# Side-chain changes in a minibinder against an HxlR-type protein

The target was an HTH hxlR-type domain-containing protein: MEDNNRDYSTNAGCPVTNTLEIIGGRWKGVILYYLTSGPKRFNELRRLVPKITTRMLTLQLRELEKHGVVHREFYEQIPPKVEYSLTEFGLTLNPIIFALRDWGERYKDEVRSVSKKNKHQTAEESTNK

The starting design was a 90-residue minibinder: MSREELLRKARLIFDEAEKTDDPEEFIDYIGDILHFSLKYSEELADAVIPAVDEVVEEVEEVLARGEKVSRRARKRLLRKVGRAIEKALQ

Predicted structure:
């Protein structure tokens, strides 16, 4: 008996594709990783994720909020503060995020070889997501 | 939120940002302005981002030198963000 017996002709998406719409791309997994340790301010996240631009971080956080995995809270205080945190739904991603980290560490030499090859072939600007 | 509410809240944040010479606090206030812009609309936030990027880049250089943000610089940088908001809202 198959556990994944959906008829793909009925618009049911592949579960992996659906997950990648939430966590895929260069930045979302890294942002989620740093949020696993608790709420962060925008500037804290920007500094933790090297080379991310203000535009890209804003876009990524906006998408993560729309997907329901990140919450943005504005504290009207003096001085005012905005913090980002994982929602209850977002916390369910933690095992996946940690698996990404563990795989990257286990195979760090192979990953570094791929990174060097990509830089030699083409220098790339940040892409719009 | 209404246009008037956005402008009122942005002024409050601008006033606090002008008072601080700390580069990190200043950048935090610029981020707050951007995220209030987003609460108003995605179009406003997208329009304001280029100005925010320029401001953050300049203040990061000040931070890297271990310096404080001069009052003249704070006023100029806040005006740049404010003009971007006003232009996008007209």
């Amino acid at each position: 008996m198959e556990d994944n017996n959906r008829d793909y002709s009925t618009n049911a998406g592949c579960p992996v594709t659906n997950t990648l719409e939430i966590i895929g791309g260069r930045w979302k997994g890294v942002i989620l990783y740093y949020l696993t340790s608790g709420p962060k301010r925008f500037n804290e996240l920007r500094r933790l994720v090297p080379k991310i631009t203000t535009r890209m971080l804003t876009l990524q956080l906006r998408e993560l909020e729309k997907h329901g995995v990140v919450h943005r809270e504005f504290y009207e205080q003096i001085p005012p503060k905005v913090e980002y945190s994982l929602t209850e739904f977002g916390l369910t991603l933690n095992p996946i995020i940690f698996a990404l980290r563990d795989w990257g560490e286990r195979y760090k030499d192979e990953v570094r070889s791929v990174s060097k090859k990509n830089k030699h072939q083409t220098a790339e600007e940040s892409t719009n997501k | 939120m209404s246009r008037e509410e956005l402008l009122r809240k942005a002024r409050l944040i601008f006033d606090e940002a002008e008072k601080t010479d700390d580069p990190e606090e200043f950048i935090d206030y610029i981020g707050d302005i951007l995220h209030f812009s987003l609460k108003y609309s995605e179009e406003l936030a997208d329009a304001v981002i280029p100005a925010v990027d320029e401001v953050v880049e300049e203040v990061e250089e000040v931070l890297a030198r271990g310096e404080k943000v001069s009052r003249r610089a704070r006023k100029r940088l806040l005006r740049k963000v404010g003009r971007a908001i006003e232009k996008a809202l007209q």

The site combined target helices rich in arginine (Arg46, Arg47, Arg55, Arg62), strands carrying Arg72, Phe74, Val82 and Tyr84, and loops carrying Arg41, Glu76, Pro79 and Pro80. Three binder helices faced it. All structures and binding effects here were computed, not measured.

## Step 1: Asparagine in place of Asp28

Asp28, in binder helix 2, lay against target Arg41 and formed a salt bridge with it. The asparagine variant was predicted to bind about as tightly as the starting design, which was retained. Asn28 still rested on that arginine, suggesting that the charge pairing added little in this setting.

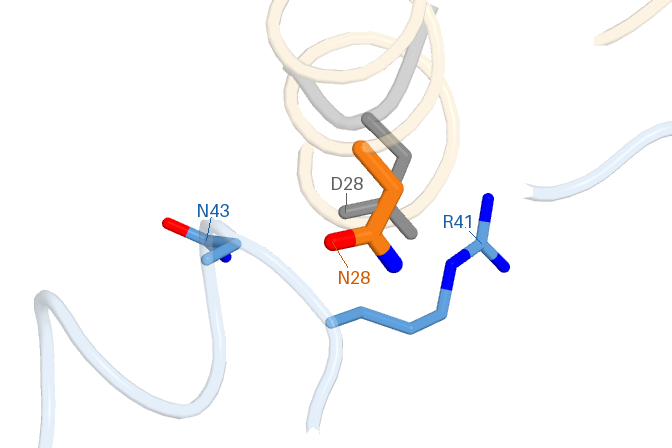
Asparagine (orange) in place of Asp28 (gray), with target Arg41 and Asn43 in blue. The close-ups each come from a single predicted structure, whose polar contacts are dashed; only those that persist from model to model count as bonds in the text.

## Step 2: Lysine in place of Asp53, phenylalanine in place of Leu63

In binder helix 3, Asp53 hydrogen-bonded to target Thr54, and Leu63 grazed target Arg47. The pair amounted to a large downgrade in predicted binding and was dropped. The variant could not be placed reliably on the target, so contacts offered no explanation.

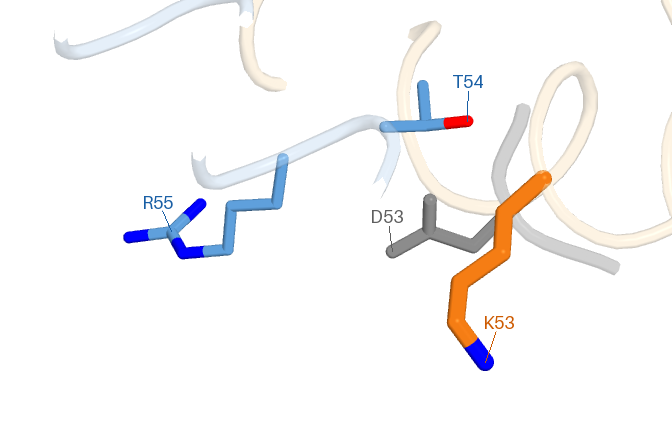
Lysine in place of Asp53, with target Thr54 and Arg55.

## Step 3: Leucine in place of Glu24

Glu24, in binder helix 2, only brushed target Asn43 and Arg47. There was reason to expect that leucine made binding neither stronger nor weaker, and it was not kept. Leu24 settled against target Arg47 while binder Ile49 left target Thr58, possibly an even trade.

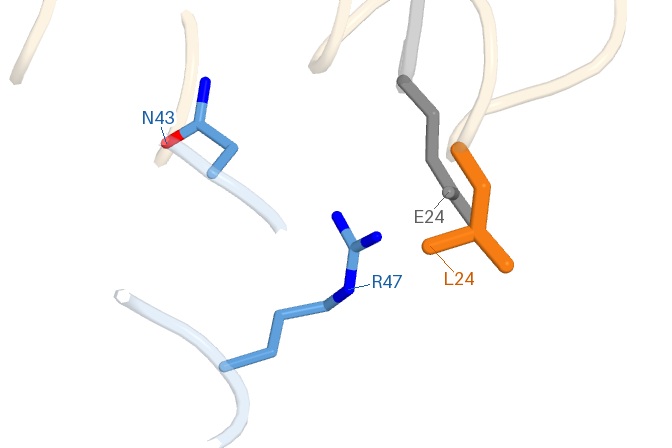
Leucine in place of Glu24, with target Asn43 and Arg47.

## Step 4: Valine in place of Phe36, glutamine in place of Ile49

Binder Phe36 (helix 2) touched target Phe74, and binder Ile49 (helix 3) touched target Arg55 and Thr58. The model indicated essentially unaltered binding, and the starting design stayed. Val36 still reached target Phe74, now joined by binder Lys9, while Gln49 kept only target Arg55. Perhaps enough packing survived to compensate.

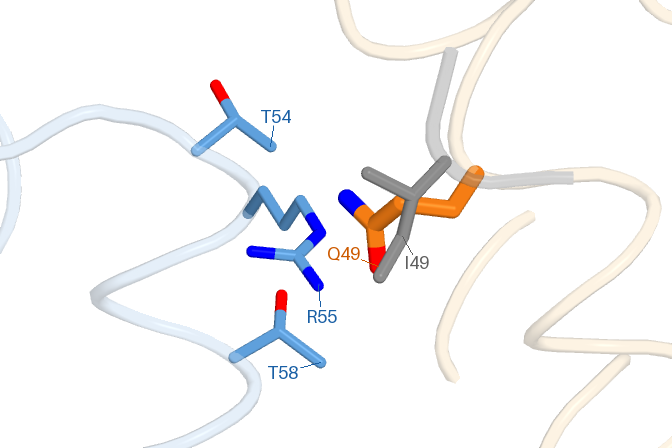
Glutamine in place of Ile49, with target Thr54, Arg55 and Thr58.

## Step 5: Methionine in place of Lys39

Lys39, in binder helix 2, scarcely reached target Arg72. With methionine, the binder was predicted to grip far better, and this became the best design so far.

Met39 nestled against target Arg72 and Phe74. Binder helix 1 also engaged further: Arg8 formed a salt bridge with target Glu76, Leu12 touched that glutamate, and Lys9 met target Phe74. A flexible, uncharged chain probably suited an aromatic ring beside an arginine better than another positive charge did.

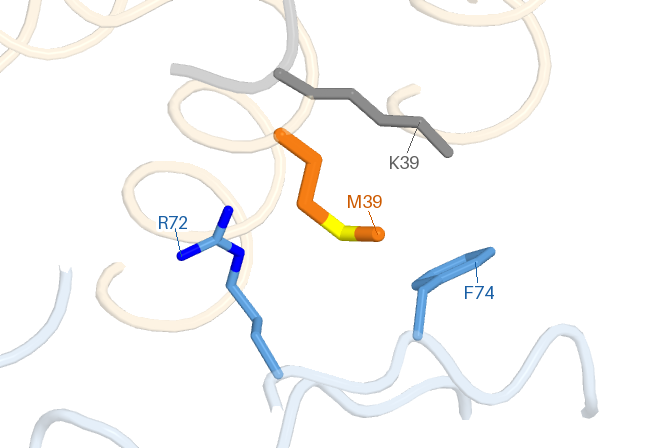
Methionine in place of Lys39, with target Arg72 and Phe74.

## Step 6: Asparagine in place of Asp32

Asp32, in binder helix 2, formed a salt bridge with target Arg41 and touched target Lys81 and Val82. The modelled interaction lost strength against the best design so far. Of those partners, Asn32 kept only the valine. Since the two side chains are similar in size, the missing charge was the likely cause.

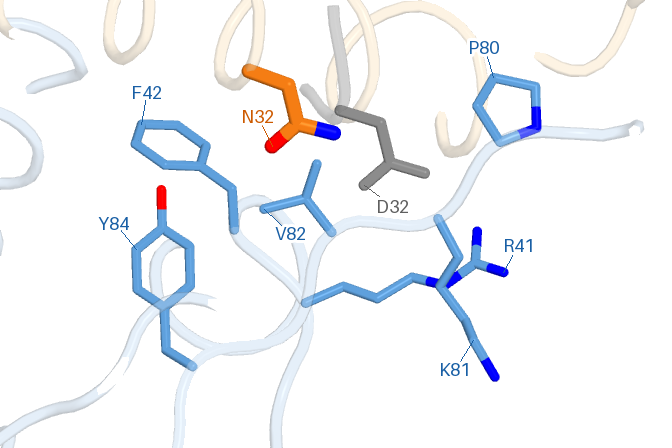
Asparagine in place of Asp32, with target Arg41, Lys81, Val82 and their neighbors.

## Step 7: Valine in place of His35

His35, in binder helix 2, sat against target Phe42, Thr58 and Tyr84, hydrogen-bonding to the latter two. The valine variant was predicted to bind less tightly than the best design so far. Val35 touched target Phe42, Arg72, Val82 and Tyr84, but the hydrogen bonds vanished and helix 1 lost contacts with target Glu76. Nonpolar packing apparently could not replace those bonds.

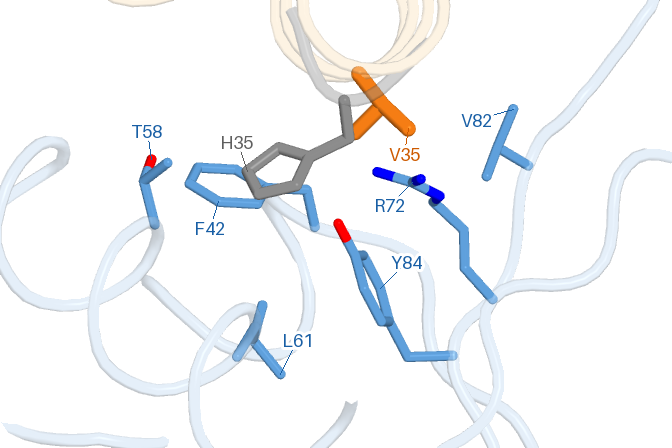
Valine in place of His35, with target residues including Phe42, Thr58 and Tyr84.

## Step 8: Lysine in place of Glu16

Glu16, in binder helix 1, lay across target Pro79 and Pro80. Lysine was a large downgrade to computed binding. Lys16 reached only the first proline, and helix 1 lost contacts with target Phe74 and Glu76. Reversing the charge may have unsettled this helix against a largely positive site.

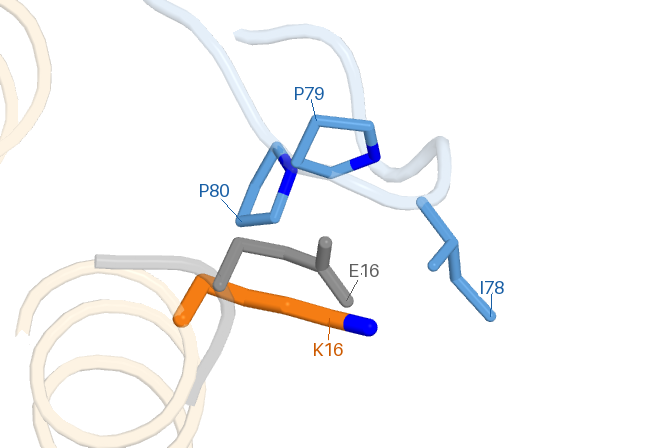
Lysine in place of Glu16, with target Ile78, Pro79 and Pro80.

## Step 9: Methionine in place of His35, lysine in place of Met39

Binder His35 hydrogen-bonded to target Thr58 and Tyr84, while binder Met39 covered target Arg72 and Phe74. There was reason to expect weaker binding from this pair, and it was set aside. Met35 touched target Phe42, Val82 and Tyr84 without hydrogen bonds, and Lys39 kept only target Phe74. Both losses fitted earlier steps, but their shares could not be separated.

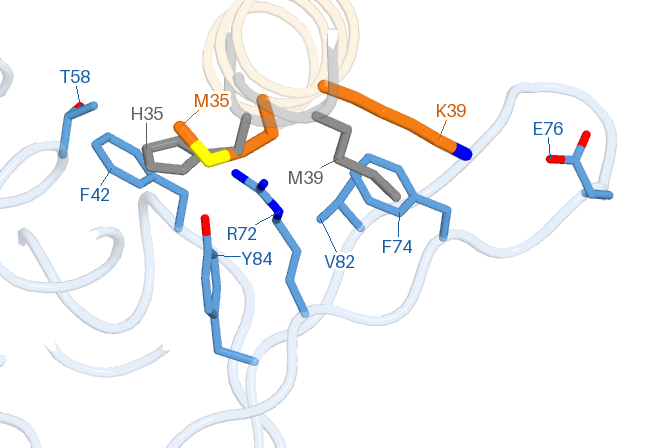
Methionine in place of His35 and lysine in place of Met39, with target residues including Thr58, Arg72, Phe74 and Tyr84.

## Step 10: Asparagine in place of Asp28, alongside Met39

In the design carrying Met39, binder Asp28 formed a salt bridge with target Arg47. For asparagine, the model reported greatly improved binding, making this the best design so far.

Asn28 leaned on target Arg41 and hydrogen-bonded to target Asn43. Binder Glu24 also bonded to that target asparagine, and binder Glu60 paired with target Arg47. This reorganized polar network may explain the gain. The same change had been neutral in step 1, so its value appeared to depend on the rest of the binder.

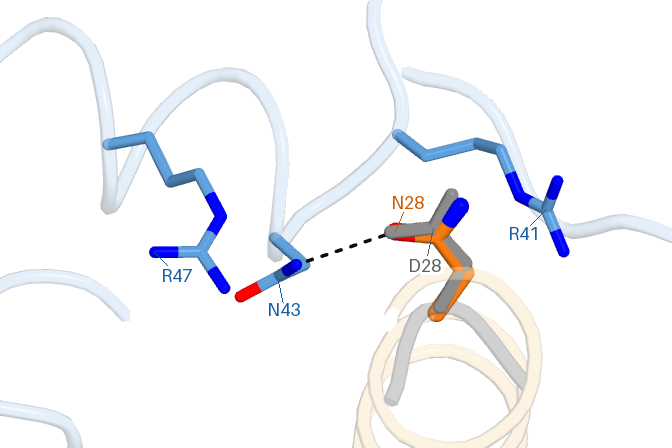
Asparagine in place of Asp28, with target Arg41, Asn43 and Arg47.

## Step 11: Aspartate in place of Glu25, isoleucine in place of Val52

Binder Glu25 (helix 2) had no lasting target contact, and binder Val52 (helix 3) skimmed target Thr54. With both changes, the binder was expected to grip far worse. The new residues made similarly scant contact, although binder Glu24 lost its hydrogen bond to target Asn43. The contacts did not readily explain so large a drop.

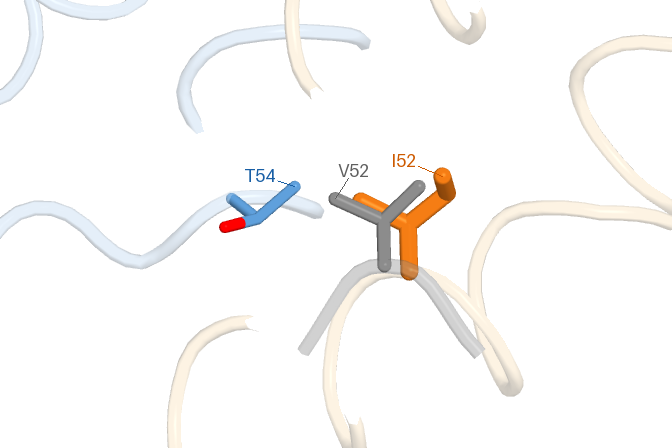
Isoleucine in place of Val52, with target Thr54.

## Step 12: Alanine in place of Ile13, isoleucine in place of Val52

Binder Ile13 (helix 1) pressed against target Phe74 and Pro80, while binder Val52 just reached target Thr54. The predicted interaction lost much of its strength. Ala13 only grazed the proline, Ile52 had no consistent partner, and contacts with target Glu76 and Asn43 were lost. Reduced bulk at position 13 was a plausible cause, but so was Ile52, shared with step 11 and never tested alone.

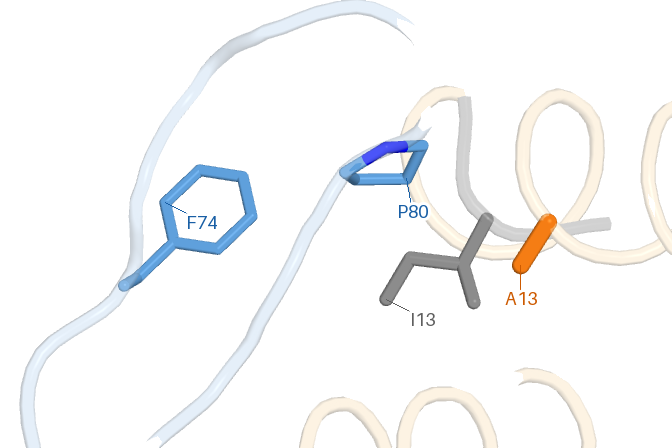
Alanine in place of Ile13, with target Phe74 and Pro80.

## Step 13: Phenylalanine in place of Tyr29

Tyr29, in binder helix 2, rested on target Pro79. The variant was predicted to bind about as tightly as the best design so far, and tyrosine stayed. Phe29 made the same contact, suggesting that the hydroxyl was dispensable.

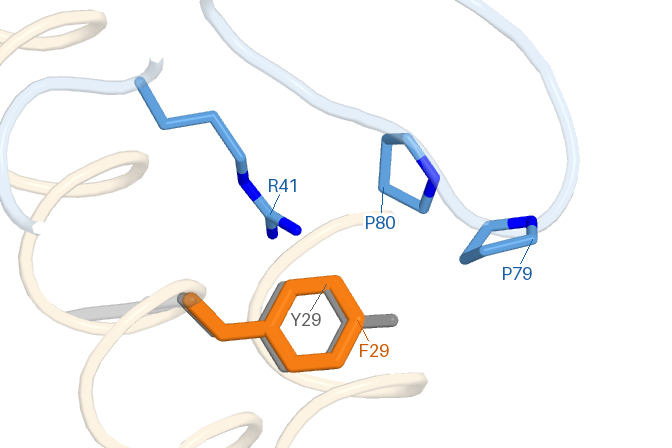
Phenylalanine in place of Tyr29, with target Arg41, Pro79 and Pro80.

## Step 14: Tyrosine in place of Leu6, glycine in place of Leu38

Binder Leu6 (helix 1) had no regular target partner, while binder Leu38 (helix 2) lay against target Arg62 and Arg72. Together the changes were an upgrade to modelled binding, and both were carried forward.

Tyr6 stayed out of the interface and Gly38 hardly met target Arg72, but binder His35 gained a backbone hydrogen bond to that arginine. Removing bulk may have let helix 2 settle closer, though neither change was tested separately.

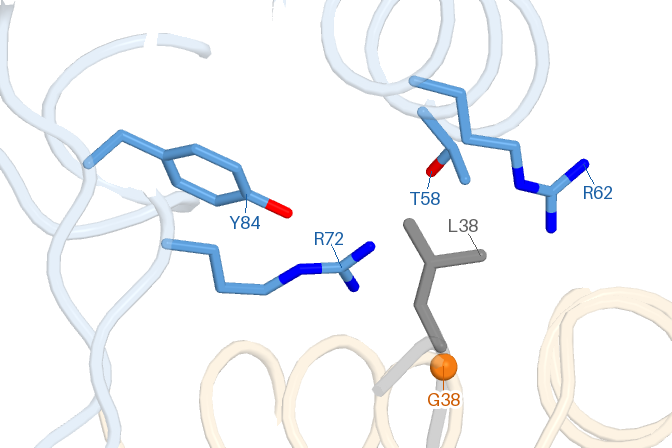
Glycine in place of Leu38, with target Thr58, Arg62, Arg72 and Tyr84.

## Step 15: Alanine in place of Lys9

Lys9, in binder helix 1, touched target Phe74 and formed a salt bridge with target Glu76. Binding was expected to be neither stronger nor weaker with alanine, which was not adopted. Ala9 kept the ring contact, but the salt bridges from binder positions 8 and 9 disappeared. New packing of binder Leu12 against target Ile78 and Pro80 may have compensated.

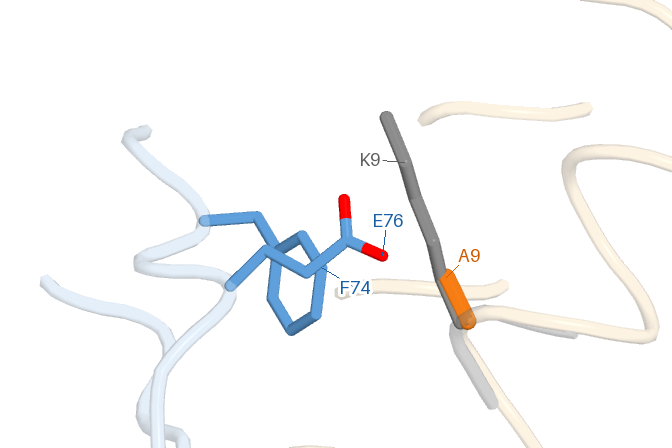
Alanine in place of Lys9, with target Phe74 and Glu76.

## Step 16: Proline in place of Met39, aspartate in place of Glu60

Binder Met39 contacted target Arg72 and Phe74, and binder Glu60 (helix 3) formed salt bridges with target Arg46 and Arg47. The model indicated severely impaired binding. Asp60 kept both bridges, whereas Pro39 lost its hold on the target. Proline, which also disrupts helices, was the likelier cause, although this step did not isolate it.

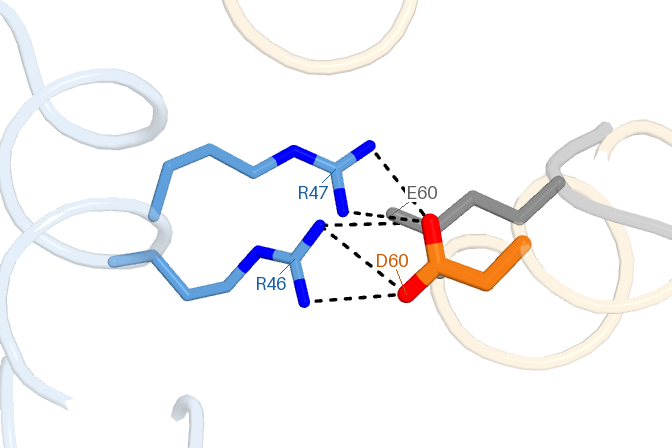
Aspartate in place of Glu60, with target Arg46 and Arg47.

## The final design

The overall best came from step 14 and was predicted to bind far better than the start. It carried tyrosine in place of Leu6, asparagine in place of Asp28, glycine in place of Leu38 and methionine in place of Lys39.

Its sequence was: MSREEYLRKARLIFDEAEKTDDPEEFINYIGDILHFSGMYSEELADAVIPAVDEVVEEVEEVLARGEKVSRRARKRLLRKVGRAIEKALQ

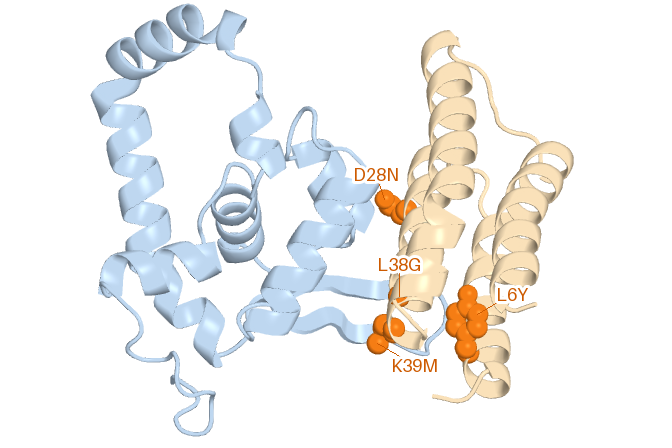
The final complex, with the target pale blue, the binder pale orange and side chains differing from the start as orange spheres.

## What this target wants from a binder

On binder helix 2, the predictions favored methionine at 39 against target Arg72 and Phe74, a hydrogen-bonding histidine at 35 by target Thr58 and Tyr84, and a negative charge at 32 facing target Arg41. With Met39 present, they preferred a neutral amide at 28 near target Asn43. Glycine at 38 and tyrosine at 6 were favored as a pair.

On helix 1, they favored glutamate at 16 beside the target's prolines, and possibly a bulky nonpolar residue at 13. Helix 3 supplied acidic partners for the target's arginines. Binder positions 9, 24, 29, 36 and 49 tolerated the changes tried.

The predictions argued against lysine at binder positions 16 or 39, and against losing the charge at 32 or the hydrogen bonds at 35. They also disfavored the combinations containing proline at 39, isoleucine at 52, or lysine at 53 with phenylalanine at 63.